Designing an antibody Fv against GlpE

The target was the thiosulfate sulfurtransferase GlpE from Pseudomonadota.

Target sequence: MGNYKRISVDEVQGIISDDTTVVDVRDPDSYSAGHLENSVLLSNENIHQFIDNTDKSKPVIVYCYRGNSSQDAATFLCDHGFLNVYSMDGGFEDWIANDYKSVVASS

Starting Fv, with the heavy chain (HC) and light chain (LC) each numbered sequentially: VH: QVQLKESGPGLVAPSQSLSITCTVSGFSLTDYSVHWVRQPPGKGLEWLGVILYAGNTYYNSALMSRLSINRDNSKSQVFLKLNSLQTDDTAIYYCARGLRPGLHGLAYWGQGTLVTVSA VL: DIQMTQSPASLSASVGETVTITCRASENVNGRFAWYQHKQGKSPQLLVYNVNNLAEGVPSRFSGSGSGTQFSLKINSLQPEDFGSYYCQHDKSGLATFGGGTKLEIK

Predicted starting complex, target first:
């Protein structure tokens, strides 16, 4: 019984706002090469700080490469009190395939 | 002003390769994806493939073994290559661009170039 | 691959009539759906994007509708310049497919 919902890249594009938290669970090199604007790279090293410092009542969208491991991360966030958690189906690969905008990390 | 213009060989023999260049102006290839579409005589539109603004390519599954799309961003050119030509590859070939990233529709089209595959 | 089934294949109508062309996708295209007009000797012209948004310069007698897997193009008060072929298209996940087309002939 997962408390998170799976959504498409098109649905993500439609709901992203300044109040939405977007979380990237890929590796740092992938994040640097391209990621959703304003997304936070999440790792084992910073996940507890993220949990402690993030408003759990706000929507959280989690994505990975292809939408598989982001479901595990979404479950983990639900287990730590996040109320509106989404996993993006197809991940960053589908985001790009649907021609949505991405940004690179500053050098 | 957004423009796309196809340049192709006109007549090509079977089993040879087709190369078509789409020259664009009024936008950067790093900002917009470019699609290739063809129409065989008396038939409908057939999507061939796309090169995304990010550089990734996707192809019609029926043609992907023979088809490649490349670009030269500095020359504002996109290249279509189709190998192992058959007579049913005769068509008008178009390049096209969407209205803007994230919108679903091809708003800008080249005039098309006829390619005839005949012995 | 998503199949697009367009009907009818051909249609004859008189000036002033209202006609409707339909398109069915084999699976949900998440609103990534467009209609085109193609007149002999000219390049294709975008009529409707994102299901129901009229492209610039397209007369208001054209309208698109639908959701999920079923879509329609309606032409009110048919004019002589409306004859030609019409195509539906999706472009979900980097792959695009046109419908088989509808040839509209004016009586």
């Amino acid at each position: 019984m997962g408390n998170y919902k799976r959504i498409s890249v098109d649905e993500v594009q439609g709901i992203i706002s300044d109040d939405t938290t977007v979380v990237d669970v890929r590796d740092p090199d992938s994040y640097s090469a391209g990621h959703l604007e304003n997304s936070v790279l999440l790792s084992n090293e910073n996940i507890h700080q993220f949990i402690d410092n993030t408003d759990k009542s706000k929507p959280v969208i989690v994505y990975c490469y292809r939408g598989n491991s982001s479901q595990d991360a979404a479950t983990f966030l639900c287990d730590h009190g996040f109320l509106n958690v989404y996993s993006m189906d197809g991940g960053f690969e589908d985001w790009i395939a649907n021609d949505y905008k991405s940004v690179v990390a500053s050098s | 002003q957004v423009q796309l213009k196809e340049s192709g060989p006109g007549l090509v023999a079977p089993s040879q390769s087709l190369s078509i260049t789409c020259t664009v102006s009024g936008f950067s290839l790093t900002d917009y994806s470019v699609h290739w579409v063809r129409q065989p005589p008396g038939k409908g539109l057939e999507w061939l493939g796309v090169i995304l603004y990010a550089g990734n390519t996707y192809y019609n599954s029926a043609l992907m073994s023979r088809l490649s799309i490349n670009r030269d961003n500095s020359k504002s050119q996109v290249f279509l290559k189709l190998n192992s030509l058959q007579t049913d590859d005769t068509a008008i070939y178009y390049c096209a661009r969407g209205l803007r990233p994230g919108l679903h529709g091809l708003a800008y089209w080249g005039q098309g170039t006829l390619v005839t595959v005949s012995a | 691959d998503i199949q697009m089934t367009q009907s009818p294949a051909s249609l004859s109508a008189s000036v002033g009539e209202t006609v409707t062309i339909t398109c069915r996708a084999s699976e949900n295209v998440n609103g990534r759906f467009a209609w085109y007009q193609h007149k002999q000797g000219k390049s294709p012209q975008l009529l409707v994007y994102n299901v129901n948004n009229l492209a610039e310069g397209v007369p208001s007698r054209f309208s698109g509708s639908g959701s999920g897997t079923q879509f329609s193009l309606k032409i009110n008060s048919l004019q002589p310049e409306d004859f030609g072929s019409y195509y539906c298209q999706h472009d979900k996940s980097g792959l695009a497919t046109f419908g088989g087309g509808t040839k509209l002939e004016i009586k």

All structures and binding effects were computed, not measured.

The first variant combined R to L at LC position 32 with S to K at LC position 93. LC R32, in CDR-L1, had formed a salt bridge with target D10 and hydrogen bonds with N98 and Y100. LC S93, in CDR-L3, had hydrogen-bonded to target D94 and N98. In this variant, the predicted interaction was greatly weakened. No reliable pose emerged to show why.

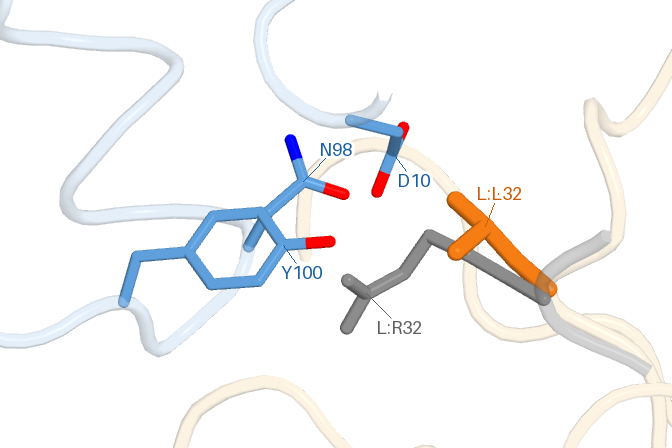
R (gray) to L (orange) at LC position 32 near target D10, N98 and Y100 (blue), with the variant laid onto the earlier pose. Dashes in these pictures mark polar contacts in a single prediction; the description keeps to bonds found in a majority of the models.

Next, S to K at LC position 93 was paired with P to G at HC position 101, a CDR-H3 proline that grazed target D99. Following these replacements, predicted binding was sharply reduced. The Fv could not be placed with confidence, leaving each replacement's part unclear.

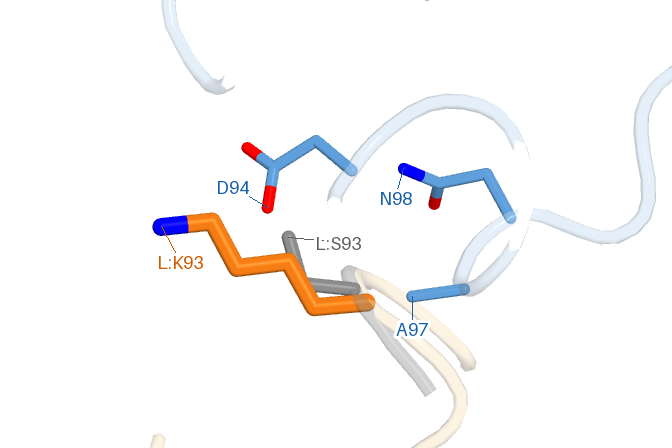
S to K at LC position 93, near target D94, A97 and N98.

Another variant joined S to K at LC position 93 with Y to N at HC position 53. This CDR-H2 tyrosine had rested against target D99 and Y100 and hydrogen-bonded to the backbone of Y100 and S102. For this pair, computed binding was far lower. The pose was uncertain, though the ring's contacts may have been lost with nothing to compensate.

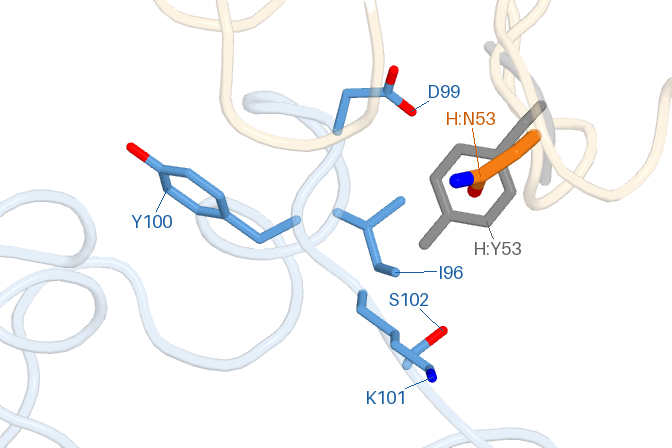
Y to N at HC position 53, near target D99, Y100 and S102.

Y to N at HC position 53 was then tried with P to G at HC position 101, changing two neighbors of target D99. Predicted affinity fell steeply relative to the parent sequence, again without a dependable structure.

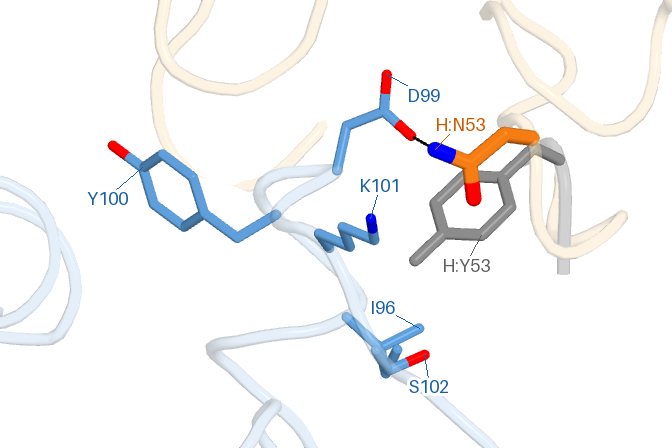
Y to N at HC position 53, beside target I96 and D99 through S102.

Y to R at HC position 53 came with D to S at LC position 91. The tyrosine had lain along target D99 and Y100, while the CDR-L3 aspartate only brushed target N98. In this variant, the modelled interaction was weakened. No trustworthy contacts were available to explain it, and the starting design remained the parent sequence.

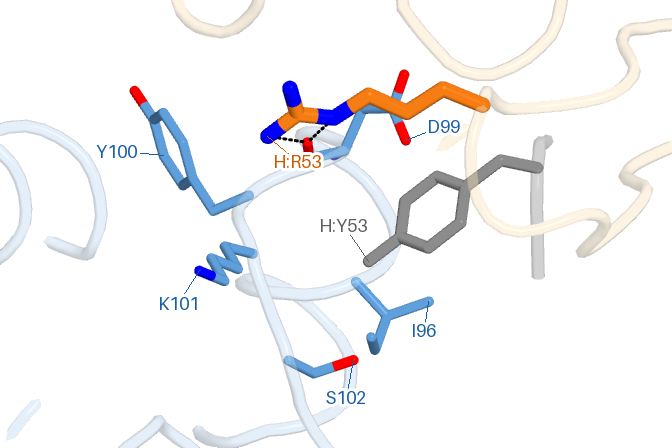
Y to R at HC position 53, near target D99, Y100 and S102.

The next variant carried R to L at LC position 32 and D to F at LC position 91. These removed the arginine bonded to target D10, N98 and Y100 and the aspartate beside N98. Following the replacements, predicted binding was enhanced, and both entered the parent sequence.

LC L32 now lay against target N98 and Y100, and LC F91 against N98 and D99. HC L52 also gained contact with target D99, HC A54 with I96, and HC Y53 added a hydrogen bond to S102. Removing a negative charge near target D99 and covering the loop with nonpolar groups plausibly outweighed the lost salt bridge. The leucine had fared poorly with another partner, so its value probably depended on its surroundings.

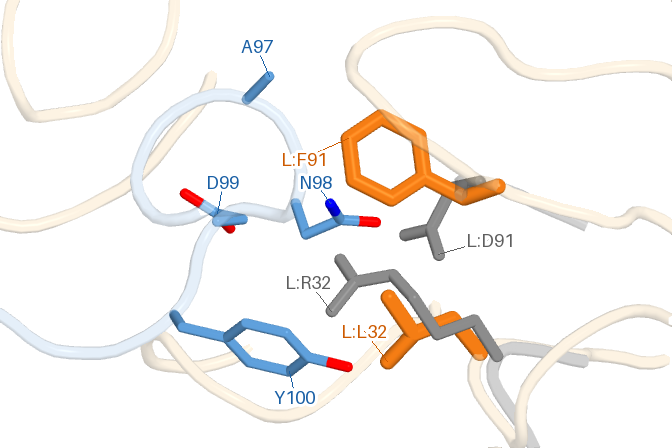
R to L at LC position 32 and D to F at LC position 91 near target A97 through Y100, with the old binder laid onto the new pose.

L to I at HC position 52 was combined with Y to F at HC position 53. The leucine had touched target I96, A97 and D99, and the tyrosine had hydrogen-bonded to target Y100 and S102. For this pair, predicted binding was much lower, with no clear pose. Phenylalanine lacks the hydroxyl and isoleucine branches closer to the backbone, so either could have disturbed the fit.

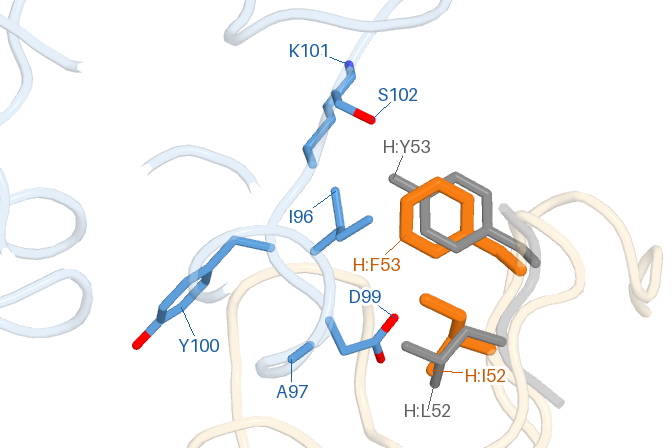
L to I at HC position 52 and Y to F at HC position 53, near target I96, D99 and S102.

A to I at HC position 54 was tested with P to G at HC position 101. The alanine had contacted target I96, and the proline now sat against target K101. Computed affinity dropped far below that of the parent sequence, and the geometry was too uncertain to suggest a cause.

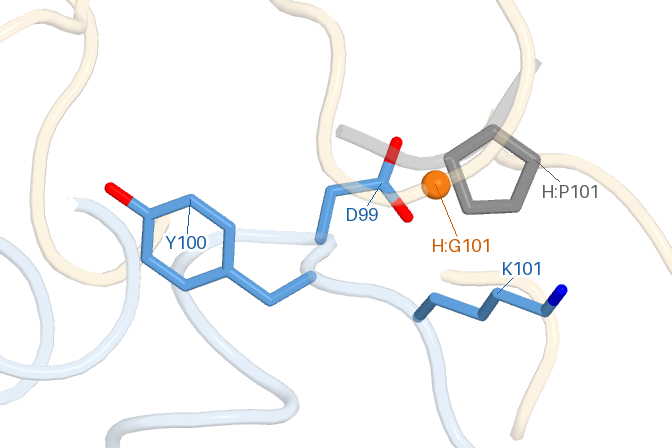
P to G at HC position 101, near target D99, Y100 and K101.

A to I at HC position 54, beside target I96, was next paired with S to K at LC position 93, where serine still bonded to target D94 and N98. In this variant, the predicted interaction was severely weakened, with no credible placement.

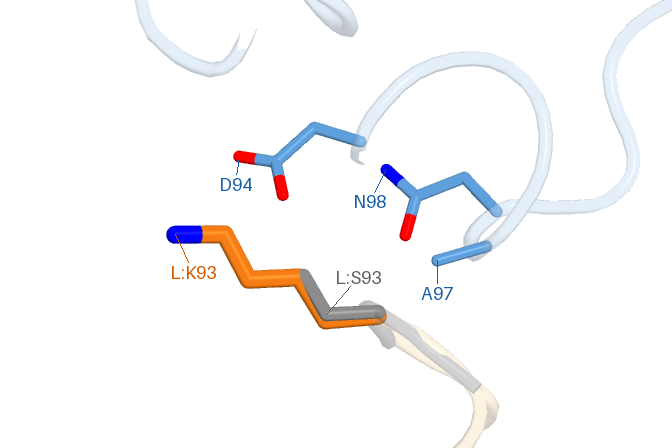
S to K at LC position 93, beside target D94, A97 and N98.

P to G at HC position 101 and S to K at LC position 93 were then made together, altering the residues that met target K101, D94 and N98. Following these replacements, modelled binding was greatly reduced. The pose was unresolved, and the parent sequence stood.

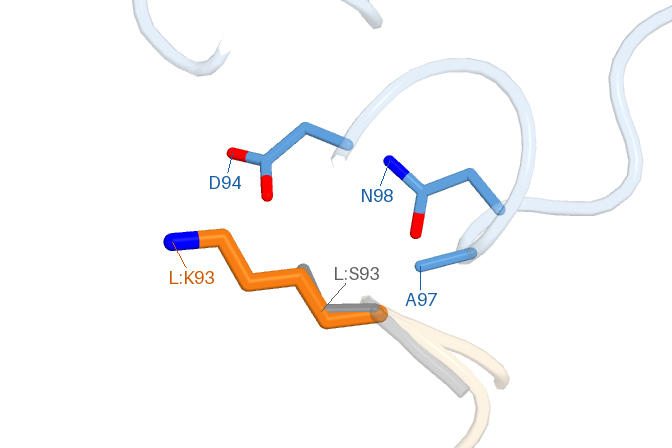
Target D94, A97 and N98 around S to K at LC position 93.

Y to N at HC position 53 was combined with A to I at HC position 54. The tyrosine had engaged target D99, Y100 and S102, and the alanine only I96. For this pair, predicted binding was higher, and both replacements were carried forward.

HC N53 kept a hydrogen bond to the target S102 backbone, while HC I54 reached across F92, I96, S102, V103 and V104. HC L52 lost contact with target A97, and LC S93 lost its bond to D94. Isoleucine suited this largely hydrophobic patch, and a smaller neighbor may have given it room. That would explain why each replacement had done badly in variants lacking the other.

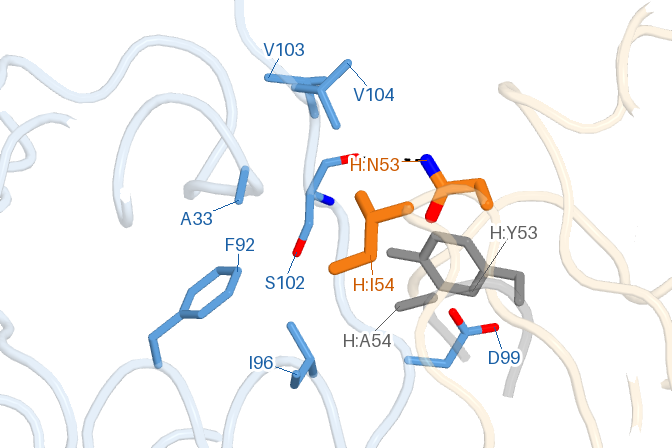
Y to N at HC position 53 and A to I at HC position 54, near target F92, I96 and S102 through V104.

The following variant had Y to L at HC position 58 and F to R at LC position 91. The CDR-H2 tyrosine had leaned on target A97, and the phenylalanine on target N98 and D99. Predicted affinity decreased relative to the parent sequence.

HC L58 still touched target A97, and LC R91 made a salt bridge with D99 and a hydrogen bond to the A97 backbone. However, HC I54 lost contact with target I96, and LC S93 its backbone bond to N98. The new charge pair apparently did not repay the poorer fit elsewhere.

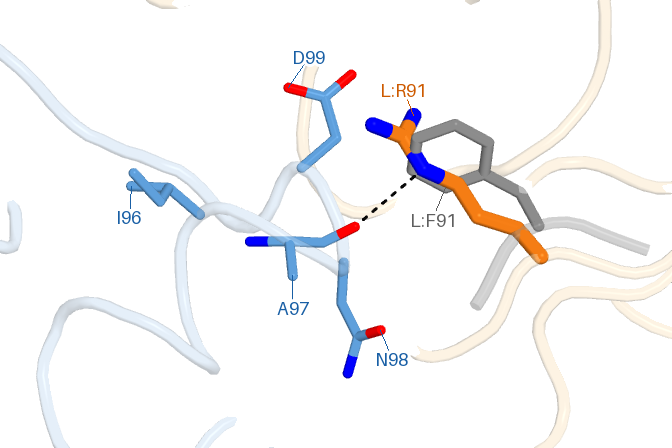
F to R at LC position 91, near target I96 through D99.

P to G at HC position 101 and S to K at LC position 93 were tried on the current parent sequence. Here the proline touched target K101, and the serine bonded through its backbone to target N98. In this variant, the predicted interaction was strengthened, and it became the parent sequence.

HC G101 only skimmed target D99 through K101, and HC I54 lost contact with V103. The LC K93 backbone bonded to target A97 and N98, while neighboring LC K92 gained a salt bridge with D10 and contact with N98. The gain therefore seemed to come from how the loops settled. This same pair had been harmful before HC positions 53 and 54 changed, and perhaps the serine became dispensable once its bond to target D94 was gone.

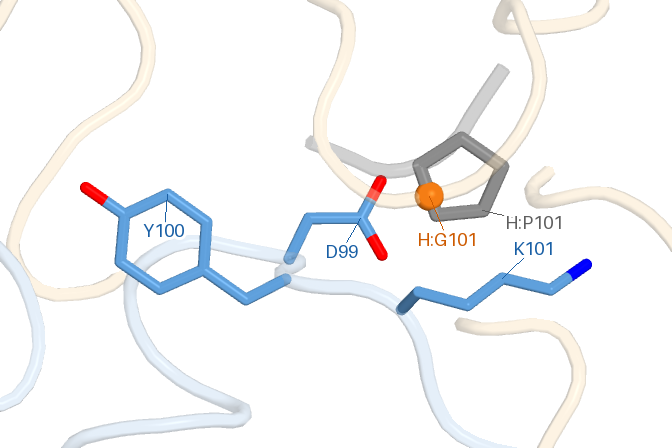
P to G at HC position 101, beside target D99, Y100 and K101.

Y to W at HC position 58 was paired with L to G at LC position 32. The tyrosine had touched target A97 and bonded to its backbone, and the leucine had covered target N98 and Y100. Following these replacements, computed binding was strongly reduced.

HC W58 touched target A97 without the hydrogen bond, and LC G32 made no lasting contact. LC N30, F91 and K92 each lost an interaction, and HC R100 came near the like-charged target K101. These changes likely outweighed a new bond from HC S33 to target D99 and renewed contact between HC I54 and V103.

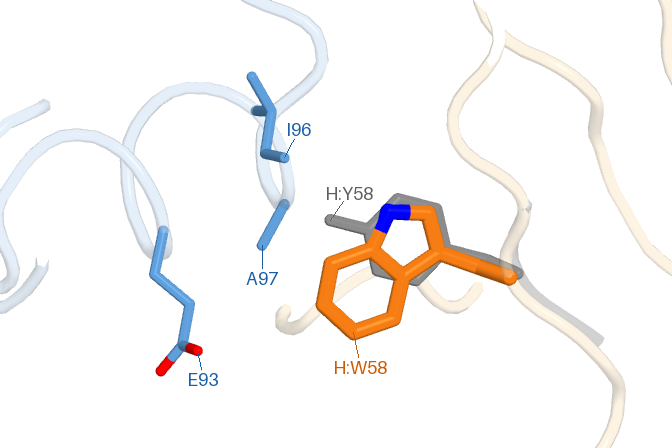
Y to W at HC position 58, near target E93, I96 and A97.

N to S at HC position 53 came with F to W at LC position 91. The old residues had met the target S102 backbone and D99, respectively. For this pair, predicted binding was far lower. No firm pose resulted, but serine may have been too short or tryptophan too bulky.

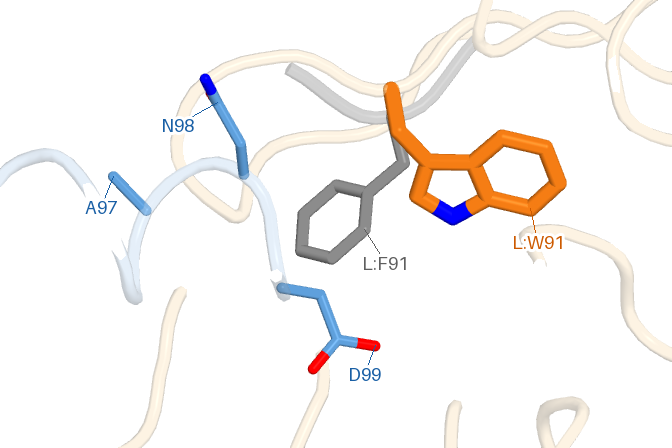
F to W at LC position 91 near target A97, N98 and D99, with the variant laid onto the earlier pose.

I to T at HC position 54 was combined with L to I at LC position 32. The former site had contacted target F92, I96, S102 and V104, and the latter N98 and Y100. Expected affinity decreased greatly from the parent sequence, without a reliable pose. A hydroxyl may have suited the hydrophobic patch poorly, or altered branching may have spoiled the LC fit.

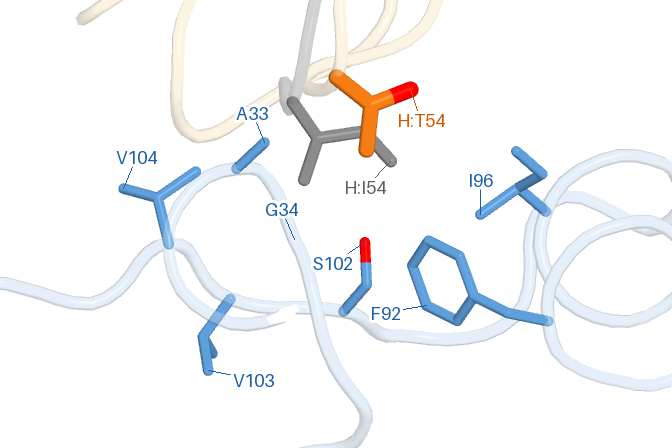
I to T at HC position 54, near target F92, I96, S102 and V104.

N to L at HC position 53 was tested with N to G at LC position 30. HC N53 had bonded to the target S102 backbone, while LC N30 had touched target D10 and bonded to Y100. In this variant, the predicted interaction was weakened. The Fv took a different pose, with HC L53 at target E11 and LC G30 lacking stable contact, suggesting that one or both asparagines had helped set the orientation.

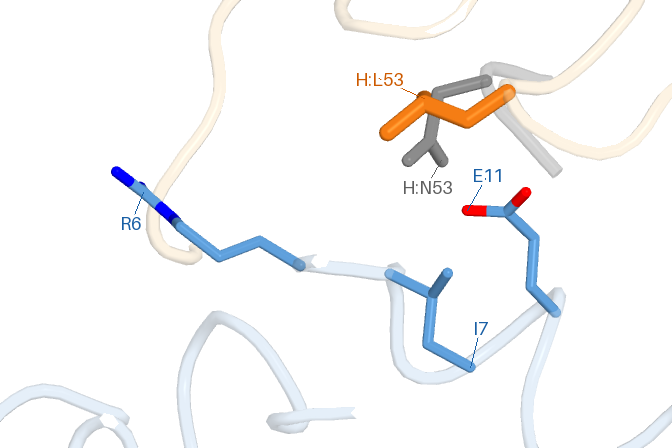
N to L at HC position 53 near target R6, I7 and E11, with the old binder laid onto the new pose.

The best design carried HC N53, I54 and G101 with LC L32, F91 and K93, and was predicted to bind far better than the start.

Final sequence: VH: QVQLKESGPGLVAPSQSLSITCTVSGFSLTDYSVHWVRQPPGKGLEWLGVILNIGNTYYNSALMSRLSINRDNSKSQVFLKLNSLQTDDTAIYYCARGLRGGLHGLAYWGQGTLVTVSA VL: DIQMTQSPASLSASVGETVTITCRASENVNGLFAWYQHKQGKSPQLLVYNVNNLAEGVPSRFSGSGSGTQFSLKINSLQPEDFGSYYCQHFKKGLATFGGGTKLEIK

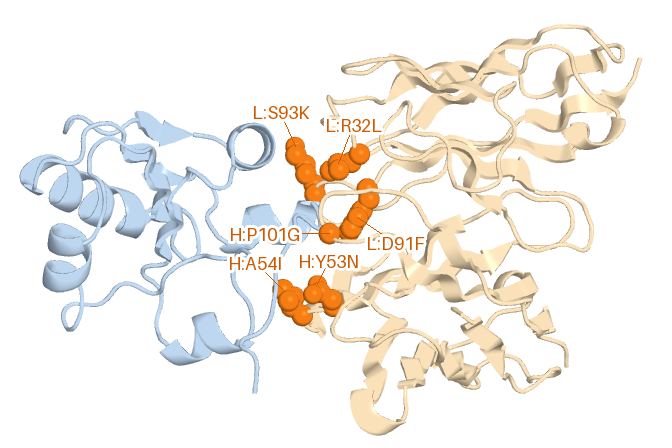
The final complex, with the target pale blue, the binder pale orange and side chains that differ from the start as orange spheres.

The predictions favored a binder that gripped target F92 through V104 with well-fitted nonpolar side chains: HC I54 on the patch around F92, I96 and V104, HC L52 on I96 and D99, LC L32 on N98 and Y100, and LC F91 on D99. Around these they favored polar anchors, with HC N53 and Y58 bonding to the target backbone, LC N30 to target Y100, and LC K92 pairing with target D10. Backbone bonds from HC G102 and LC K93 and G94 completed the interface.

They disfavored variants with glycine at LC position 30 or 32, a charge at LC position 91, or threonine at HC position 54, and even conservative swaps at the main contacts. Because all replacements came in pairs, these preferences applied to combinations. HC N53 and I54 were favored together, and HC G101 with LC K93 only once that pair was in place.